# Side-chain substitutions in a minibinder against PhnH

The target was the carbon-phosphorus lyase subunit PhnH from Pantoea.

Target sequence: MTLLASFHYSVADAQQASRRVHKAMSEPGVIVSLPLMPGQRELSSAASALLLTREEGADTLWLDPQIDSAALRSTLHFCTGMPLVSACNASLALSHARANPDPATLMARQAAAGHNRTLIIELPGLNGGLTLRLSGDGLRETRAVAPQLPPAVLAYLREHPHPGRQRSDLIFTCGETLMALPHTVRVAVC

Starting binder sequence: SSDEETVRRLERFISEVGVPEKYYDKYPELYARLVKDVLAVPDITDEELLTFANAFASKVEAAEQ

Predicted structure:
Amino acid sequence: MTLLASFHYSVADAQQASRRVHKAMSEPGVIVSLPLMPGQRELSSAASALLLTREEGADTLWLDPQIDSAALRSTLHFCTGMPLVSACNASLALSHARANPDPATLMARQAAAGHNRTLIIELPGLNGGLTLRLSGDGLRETRAVAPQLPPAVLAYLREHPHPGRQRSDLIFTCGETLMALPHTVRVAVC
Amino acid sequence: SSDEETVRRLERFISEVGVPEKYYDKYPELYARLVKDVLAVPDITDEELLTFANAFASKVEAAEQ
């Protein structure tokens, strides 16, 4: 007998997820837990819950070919209603560490009217990687974090250490947890 | 047909997540979208069907408020 049958992701769960995502964006590097969501193939619980926090009609989505499948496309279409578009037209990009996504290539366009784009990356872990020191907007002191970043993301952060619209907002997910590095935070790769 | 079997599997998961059959008729456009999107997935797994069933349950819950 499976234990799947009684799990239900409620409106209250979605509201809590939204509040916790907001906390992560306002406190760069803080790890938050999102309410559990039933598993989807290539997505962790946190990645799925994050996508469900977005308002209908607010976003367009690019799926990295490394995680793209008919099953994932149909699930996201039904659950979120987000149009699936090319990377250059997307407000959200969803990828995975194994794809070694390059934020400079994926999110190269300057945001029209000052809007930044968000790259969401599933990681093997939010700890145990190379140390990043975060400072600036939203931080009273420096903060040390060590997400297990793929090489292209590390190179990107080395090339763009300063806040600004040249940088995308980055959100990292693993299991039920999430961490954000908004474009407004200064990042030093150690 | 394999489509009919897939829909029977889906409906079992909808029942398991707590949504009675009457809601298929109460929200017929939502149910039609659900079935269309489920049938677009070749070789859909039980885990995927559960994900769809939960999404349907969440949408029904929202509509009932």

All structures and binding effects described here were inferred by computation rather than observed.

## A55L/A62R

In the binder's fourth helix, Ala55 lay against target Phe78, while Ala62 had no steady partner. The predicted outcome of A55L/A62R was a large gain of affinity, and this design became the current lead. Leu55 retained target Phe78 and reached target Leu52 and Cys79, whereas Arg62 only grazed target Val11. Leucine plausibly filled hydrophobic space that alanine left empty, although neither substitution was tested alone.

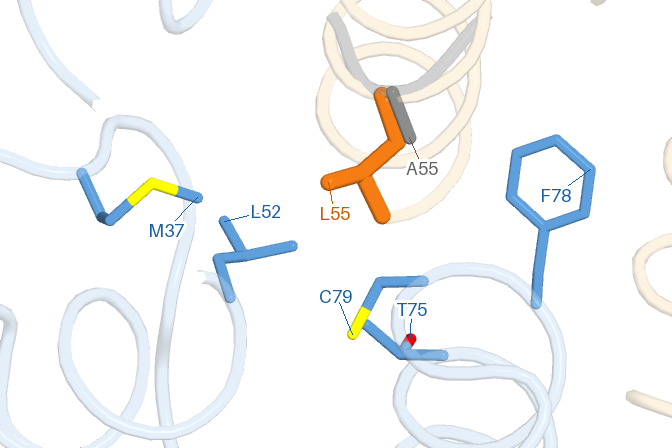
A55L is shown near target Leu52, Phe78 and Cys79, with the old side chain gray, the new one orange and target residues blue. The close-ups each come from a single predicted structure, whose polar contacts are dashed; the text counts only contacts that most of the models share.

## D37H/N54A

Binder Asp37, in the third helix, hydrogen-bonded to target Ser74, His77 and the Phe78 backbone. Binder Asn54 rested against target Phe7 and His8. Carrying D37H/N54A, the binder was predicted to be weaker than the current lead. His37 kept its backbone bond to target Ser74 but lost the bonds to His77 and Phe78, and Ala54 made only glancing contacts. The imidazole probably could not reproduce the carboxylate's bonding geometry.

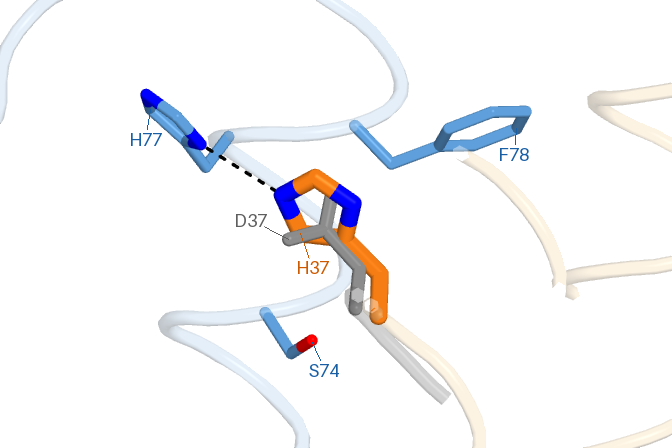
D37H is shown with target Ser74, His77 and Phe78.

## D37Q/R62L

Binder Asp37 bonded along the target's Ser74–Phe78 stretch, and binder Arg62 brushed target Val11. The design bearing D37Q/R62L underperformed the current lead in the predictions. Leu62 settled against target Val11, while Gln37 bonded to target Ser74 but no longer to His77 or Phe78. A longer, neutral amide appeared to be a poor substitute for aspartate.

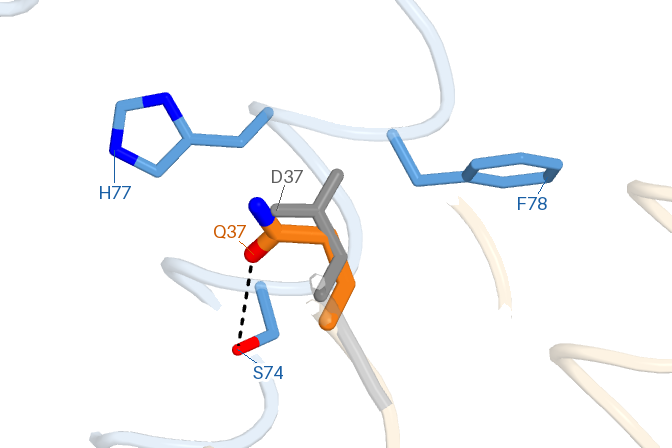
D37Q appears beside target Ser74, His77 and Phe78.

## D37S/L55I

Binder Asp37 and Leu55 both met target Phe78, the leucine also touching target Leu52 and Cys79. With D37S/L55I, modelled association was strongly disfavored relative to the current lead. Ser37 lacked the bonds to target His77 and Phe78, and Ile55 traded target Leu52 for Met37. Serine's short reach, isoleucine's branching near the backbone, or both may have been responsible.

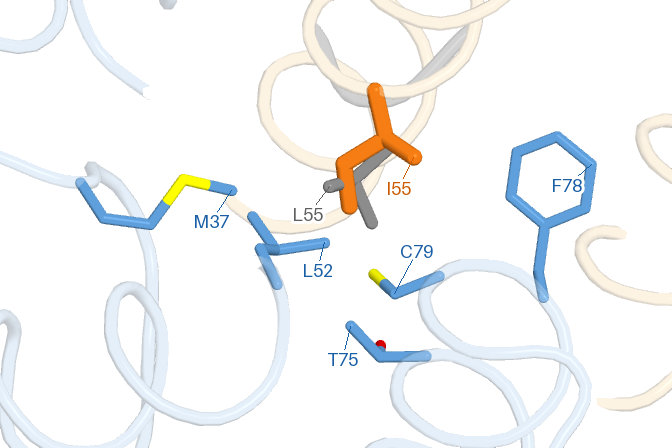
L55I is shown among target Met37, Leu52, Phe78 and Cys79.

## E48N/N54G

In the binder's fourth helix, Glu48 contacted target Ala71, and Asn54 contacted target Phe7 and His8. Prediction placed E48N/N54G above the current lead, which it replaced. Asn48 skimmed target Glu42 and Ala71, Gly54 scarcely met target Phe7 and His8, and binder Val41 gained contact with target Ala70. These light contacts did not explain the improvement.

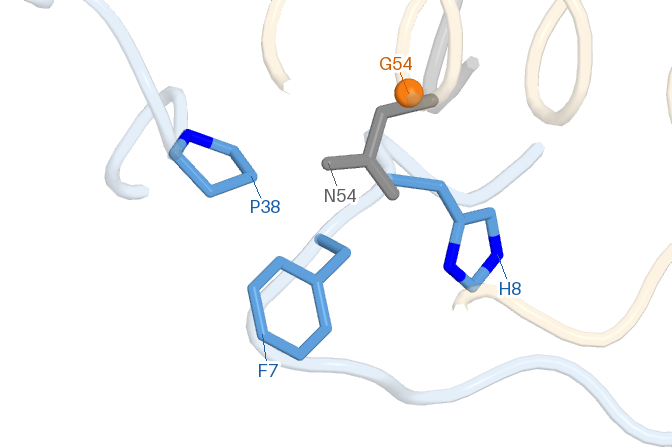
N54G appears beside target Phe7, His8 and Pro38.

## D37H/G54A

Binder Asp37 still bonded to target Ser74, His77 and Phe78, while binder Gly54 lay at the edge of target Phe7 and His8. For D37H/G54A, the predicted outcome was a large loss of affinity against the current lead. Ala54 gained contact with target Pro38, but His37 again gave up the bonds to target His77 and Phe78. Binder Arg33 also lost its salt bridge to target Glu56, suggesting a wider disturbance of the polar contacts.

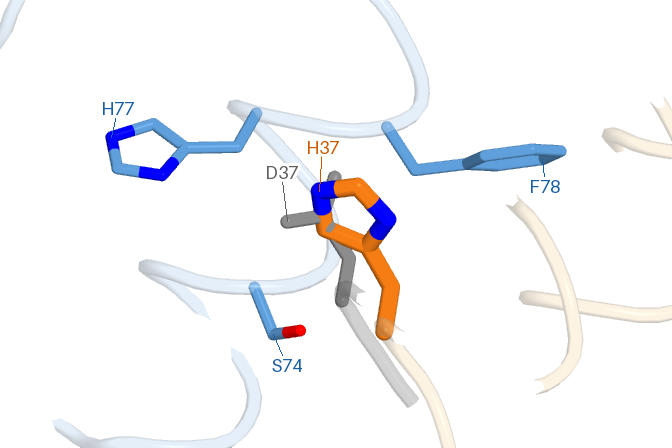
D37H is drawn against target Ser74, His77 and Phe78.

## R33K/T51I

Binder Arg33 paired with target Glu56 and bonded to the target's Phe78 backbone; binder Thr51 bonded to the backbone of target Gly39. Carrying R33K/T51I, the binder was expected to be much weaker than the current lead. All of these polar links disappeared, leaving Lys33 against target Phe78 and Ile51 against target Gln40. Either substitution could have been costly, since lysine bridges partners less readily than arginine and isoleucine lacks a hydroxyl.

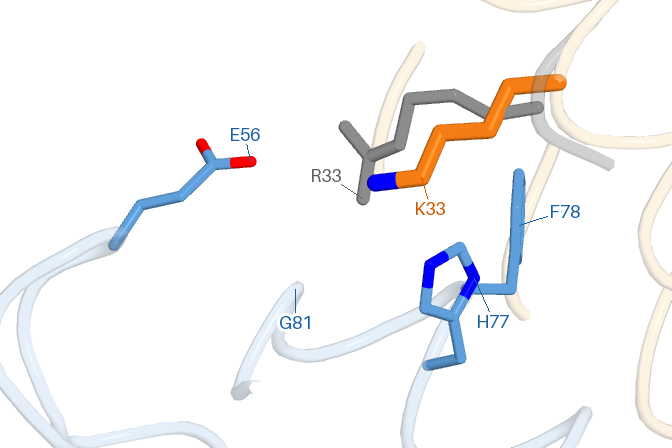
R33K is shown with target Glu56, His77 and Phe78.

## A40T/L55T

Binder Ala40 grazed target Ser74, and binder Leu55 leaned on target Phe78 and Cys79. The design bearing A40T/L55T was computed to fall far short of the current lead. It could not be placed reliably on the target, so its contacts were unknown. A small polar residue at binder position 55 may have been ill suited to the hydrophobic patch.

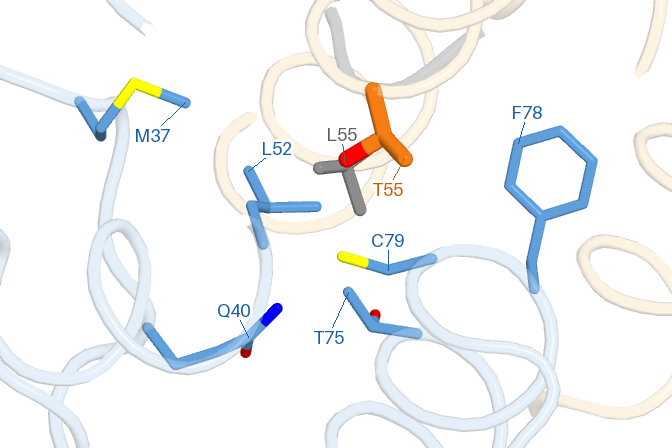
L55T appears with target Leu52, Phe78 and Cys79.

## L34K/D37P

In the binder's third helix, Leu34 flanked target Phe78 one turn from the hydrogen-bonding Asp37. For L34K/D37P, predicted association was far less favorable than for the current lead, and no dependable bound arrangement emerged. Lysine would bring charge to a hydrophobic contact, while proline would remove the carboxylate and might distort the helix.

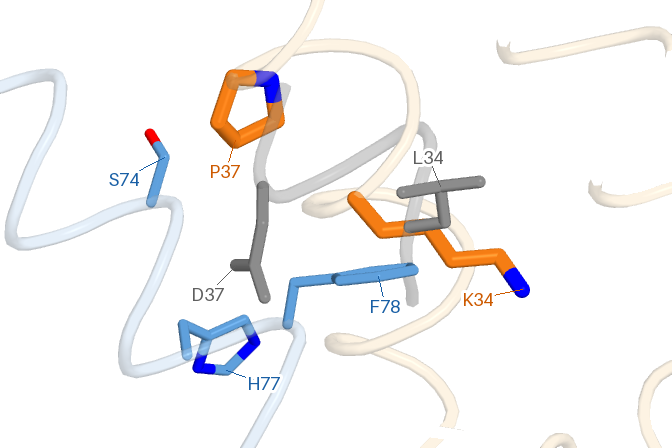
L34K/D37P is shown with target Ser74, His77 and Phe78.

## V41L/S58T

Val41, in a binder loop, touched target Ala70 and Ala71, and binder Ser58 bonded to the backbone of target Tyr9. The calculations put V41L/S58T far below the current lead. Thr58 preserved the serine's contacts, whereas Leu41 only brushed target Ala71 and Ser74. Compact valine perhaps fitted the small alanines better, though threonine's branching might also have strained the fourth helix.

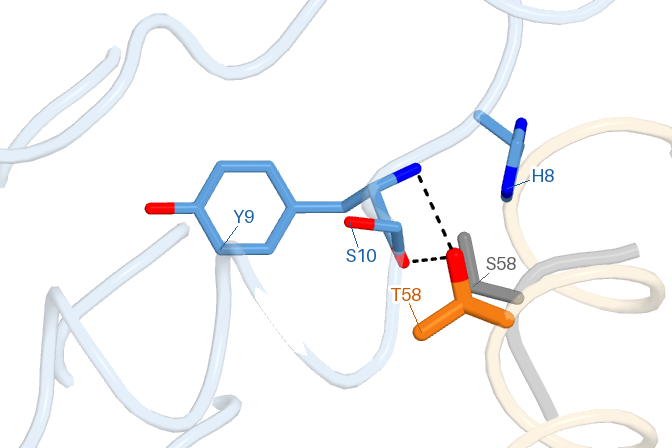
S58T appears beside target His8, Tyr9 and Ser10.

## Y23E/S58N

Tyr23, in the binder's second helix, rested on target Met1, while binder Ser58 engaged target Tyr9. The predicted outcome of Y23E/S58N was a loss of affinity relative to the current lead. Asn58 added a bond to the backbone of target Phe7, but Glu23 found no steady partner. Binder Lys59 lost its salt bridge to target Glu56, and binder Glu61 its bond to target Val11. These losses apparently outweighed the new bond.

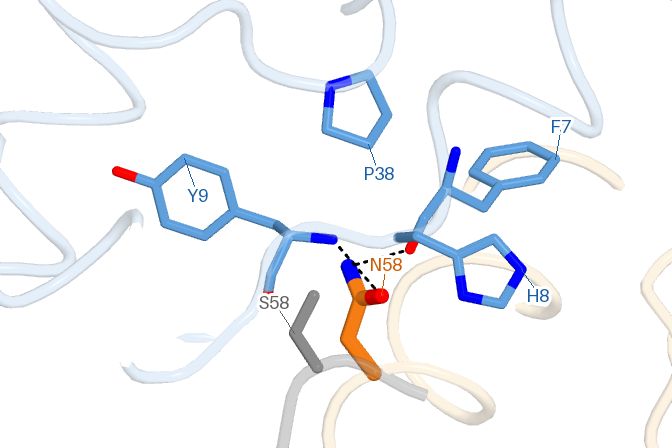
S58N is drawn with target Phe7, His8 and Tyr9.

## F52Y/F56L

In the binder's fourth helix, Phe52 covered target Ser74, Thr75 and Phe78, and Phe56 adjoined the same target ring. Carrying F52Y/F56L, the binder was predicted to be far weaker than the current lead. Its position on the target was uncertain. Burying a hydroxyl or removing an aromatic face could have spoiled the fit around target Phe78.

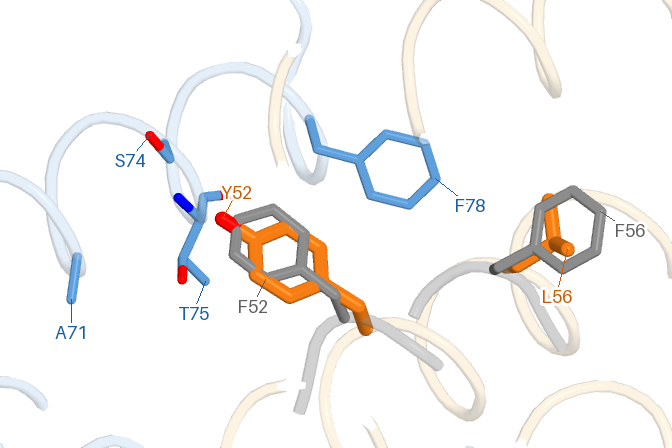
F52Y/F56L appears with target Ser74, Thr75 and Phe78.

## G54A/S58A

Binder Gly54 hardly reached target Phe7 and His8, and binder Ser58 bonded to target Tyr9. The design bearing G54A/S58A outperformed the current lead in the predictions and took its place. Ala54 met target Pro38, and Ala58 stayed against target Tyr9 without the hydrogen bond. The binder's first helix also gained contacts with target Leu4 and His8. Alanine favors helices more than glycine or serine does, so the pair may have steadied the fourth helix.

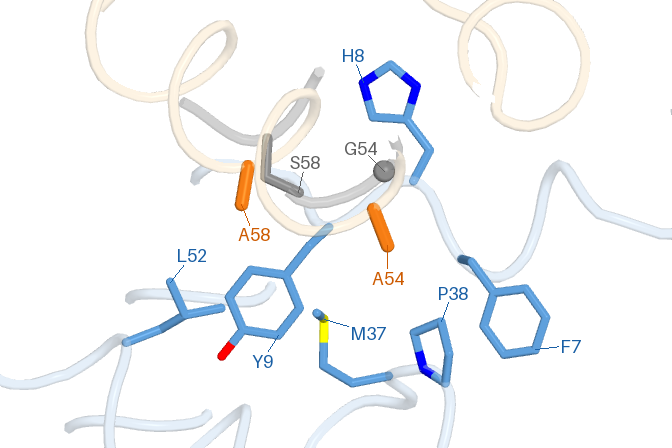
G54A/S58A is shown near target Phe7, His8, Tyr9 and Pro38.

## D37S/L50E

Binder Asp37 held its bonds to target Ser74, His77 and Phe78, while binder Leu50 nestled among target Leu4, Phe7 and Pro38. With D37S/L50E, computed association was heavily disfavored relative to the current lead. Ser37 bonded only to target Ser74, and Glu50 merely grazed target Pro38. Removing a carboxylate from a polar site and introducing one at a hydrophobic site may both have hurt.

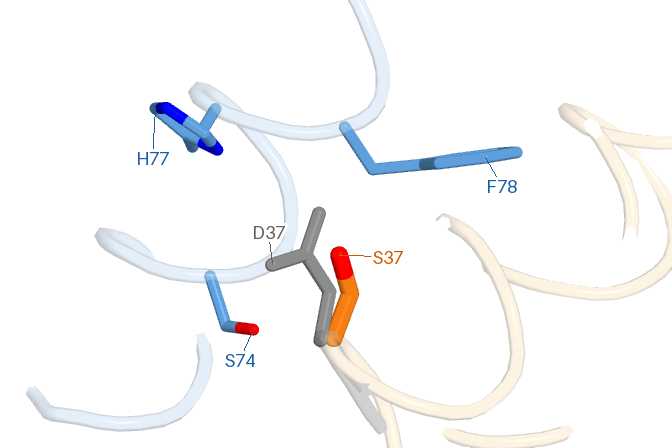
D37S is shown with target Ser74, His77 and Phe78.

## D37S/A54M

Binder Ala54 sat against target Pro38, and binder Asp37 against target His77 and Phe78. Modelling placed D37S/A54M far below the current lead. Met54 extended to target His8 while keeping Pro38, but Ser37 retained only its backbone bond to target Ser74. The added packing seemingly could not repay the loss of aspartate, and methionine's bulk may have carried its own cost.

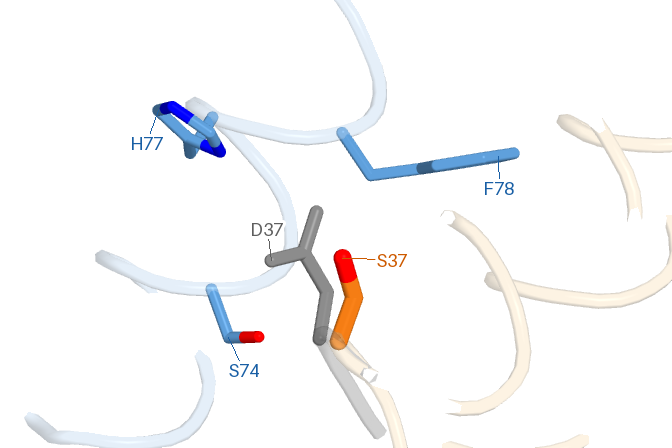
D37S appears beside target Ser74, His77 and Phe78.

## V19I/R33K

Val19, in a binder loop, lightly touched target His8, and binder Arg33 bridged target Glu56 and Phe78. The predicted outcome of V19I/R33K was essentially unchanged affinity, and the current lead was retained. Ile19 met target His8 more fully, while Lys33 kept against target Phe78 without arginine's polar links. Either those links mattered little, which would implicate T51I in the earlier R33K/T51I result, or Ile19 compensated.

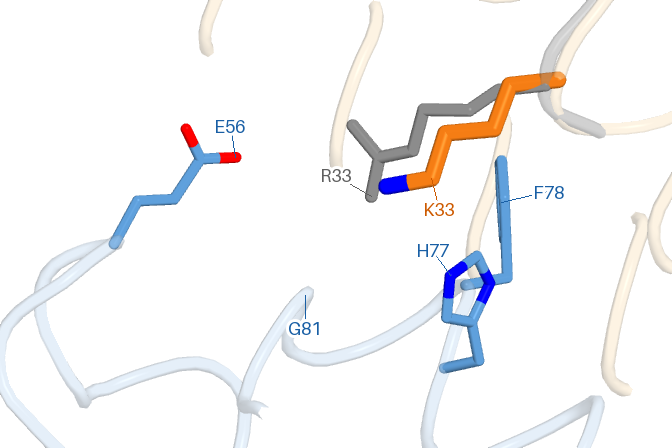
R33K is drawn beside target Glu56, His77 and Phe78.

## The resulting binder

The best design overall carried E48N/N54A/A55L/S58A/A62R relative to the start. It was predicted to bind far better than the starting binder, with a confidently modelled interface.

Final binder sequence: SSDEETVRRLERFISEVGVPEKYYDKYPELYARLVKDVLAVPDITDENLLTFAALFAAKVERAEQ

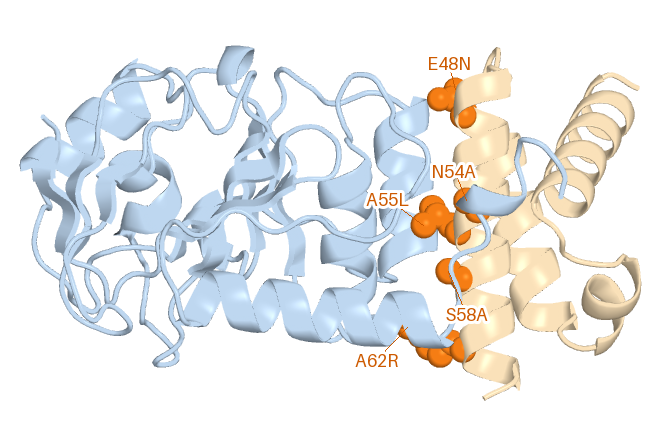
The whole complex is shown with the target pale blue, the binder pale orange and the substituted side chains as orange spheres.

## What the predictions favored

The predictions favored enclosing target Phe78 with binder Leu30, Leu34, Phe52, Leu55 and Phe56. Leucine at position 55 accompanied the largest gain, whereas isoleucine or threonine accompanied large losses. Beside this hydrophobic cluster, binder Asp37 bonded to target His77 and the Phe78 backbone. Every design replacing it fared worse, although each carried a second substitution.

Elsewhere on the binder, the preferred residues were compact valine at 41, hydrophobic leucine at 50 and, as a pair, small helix-forming alanines at 54 and 58. The predictions argued against charge at 34 or 50, proline at 37, altering Phe52 and Phe56 together and, more tentatively, isoleucine in place of Thr51.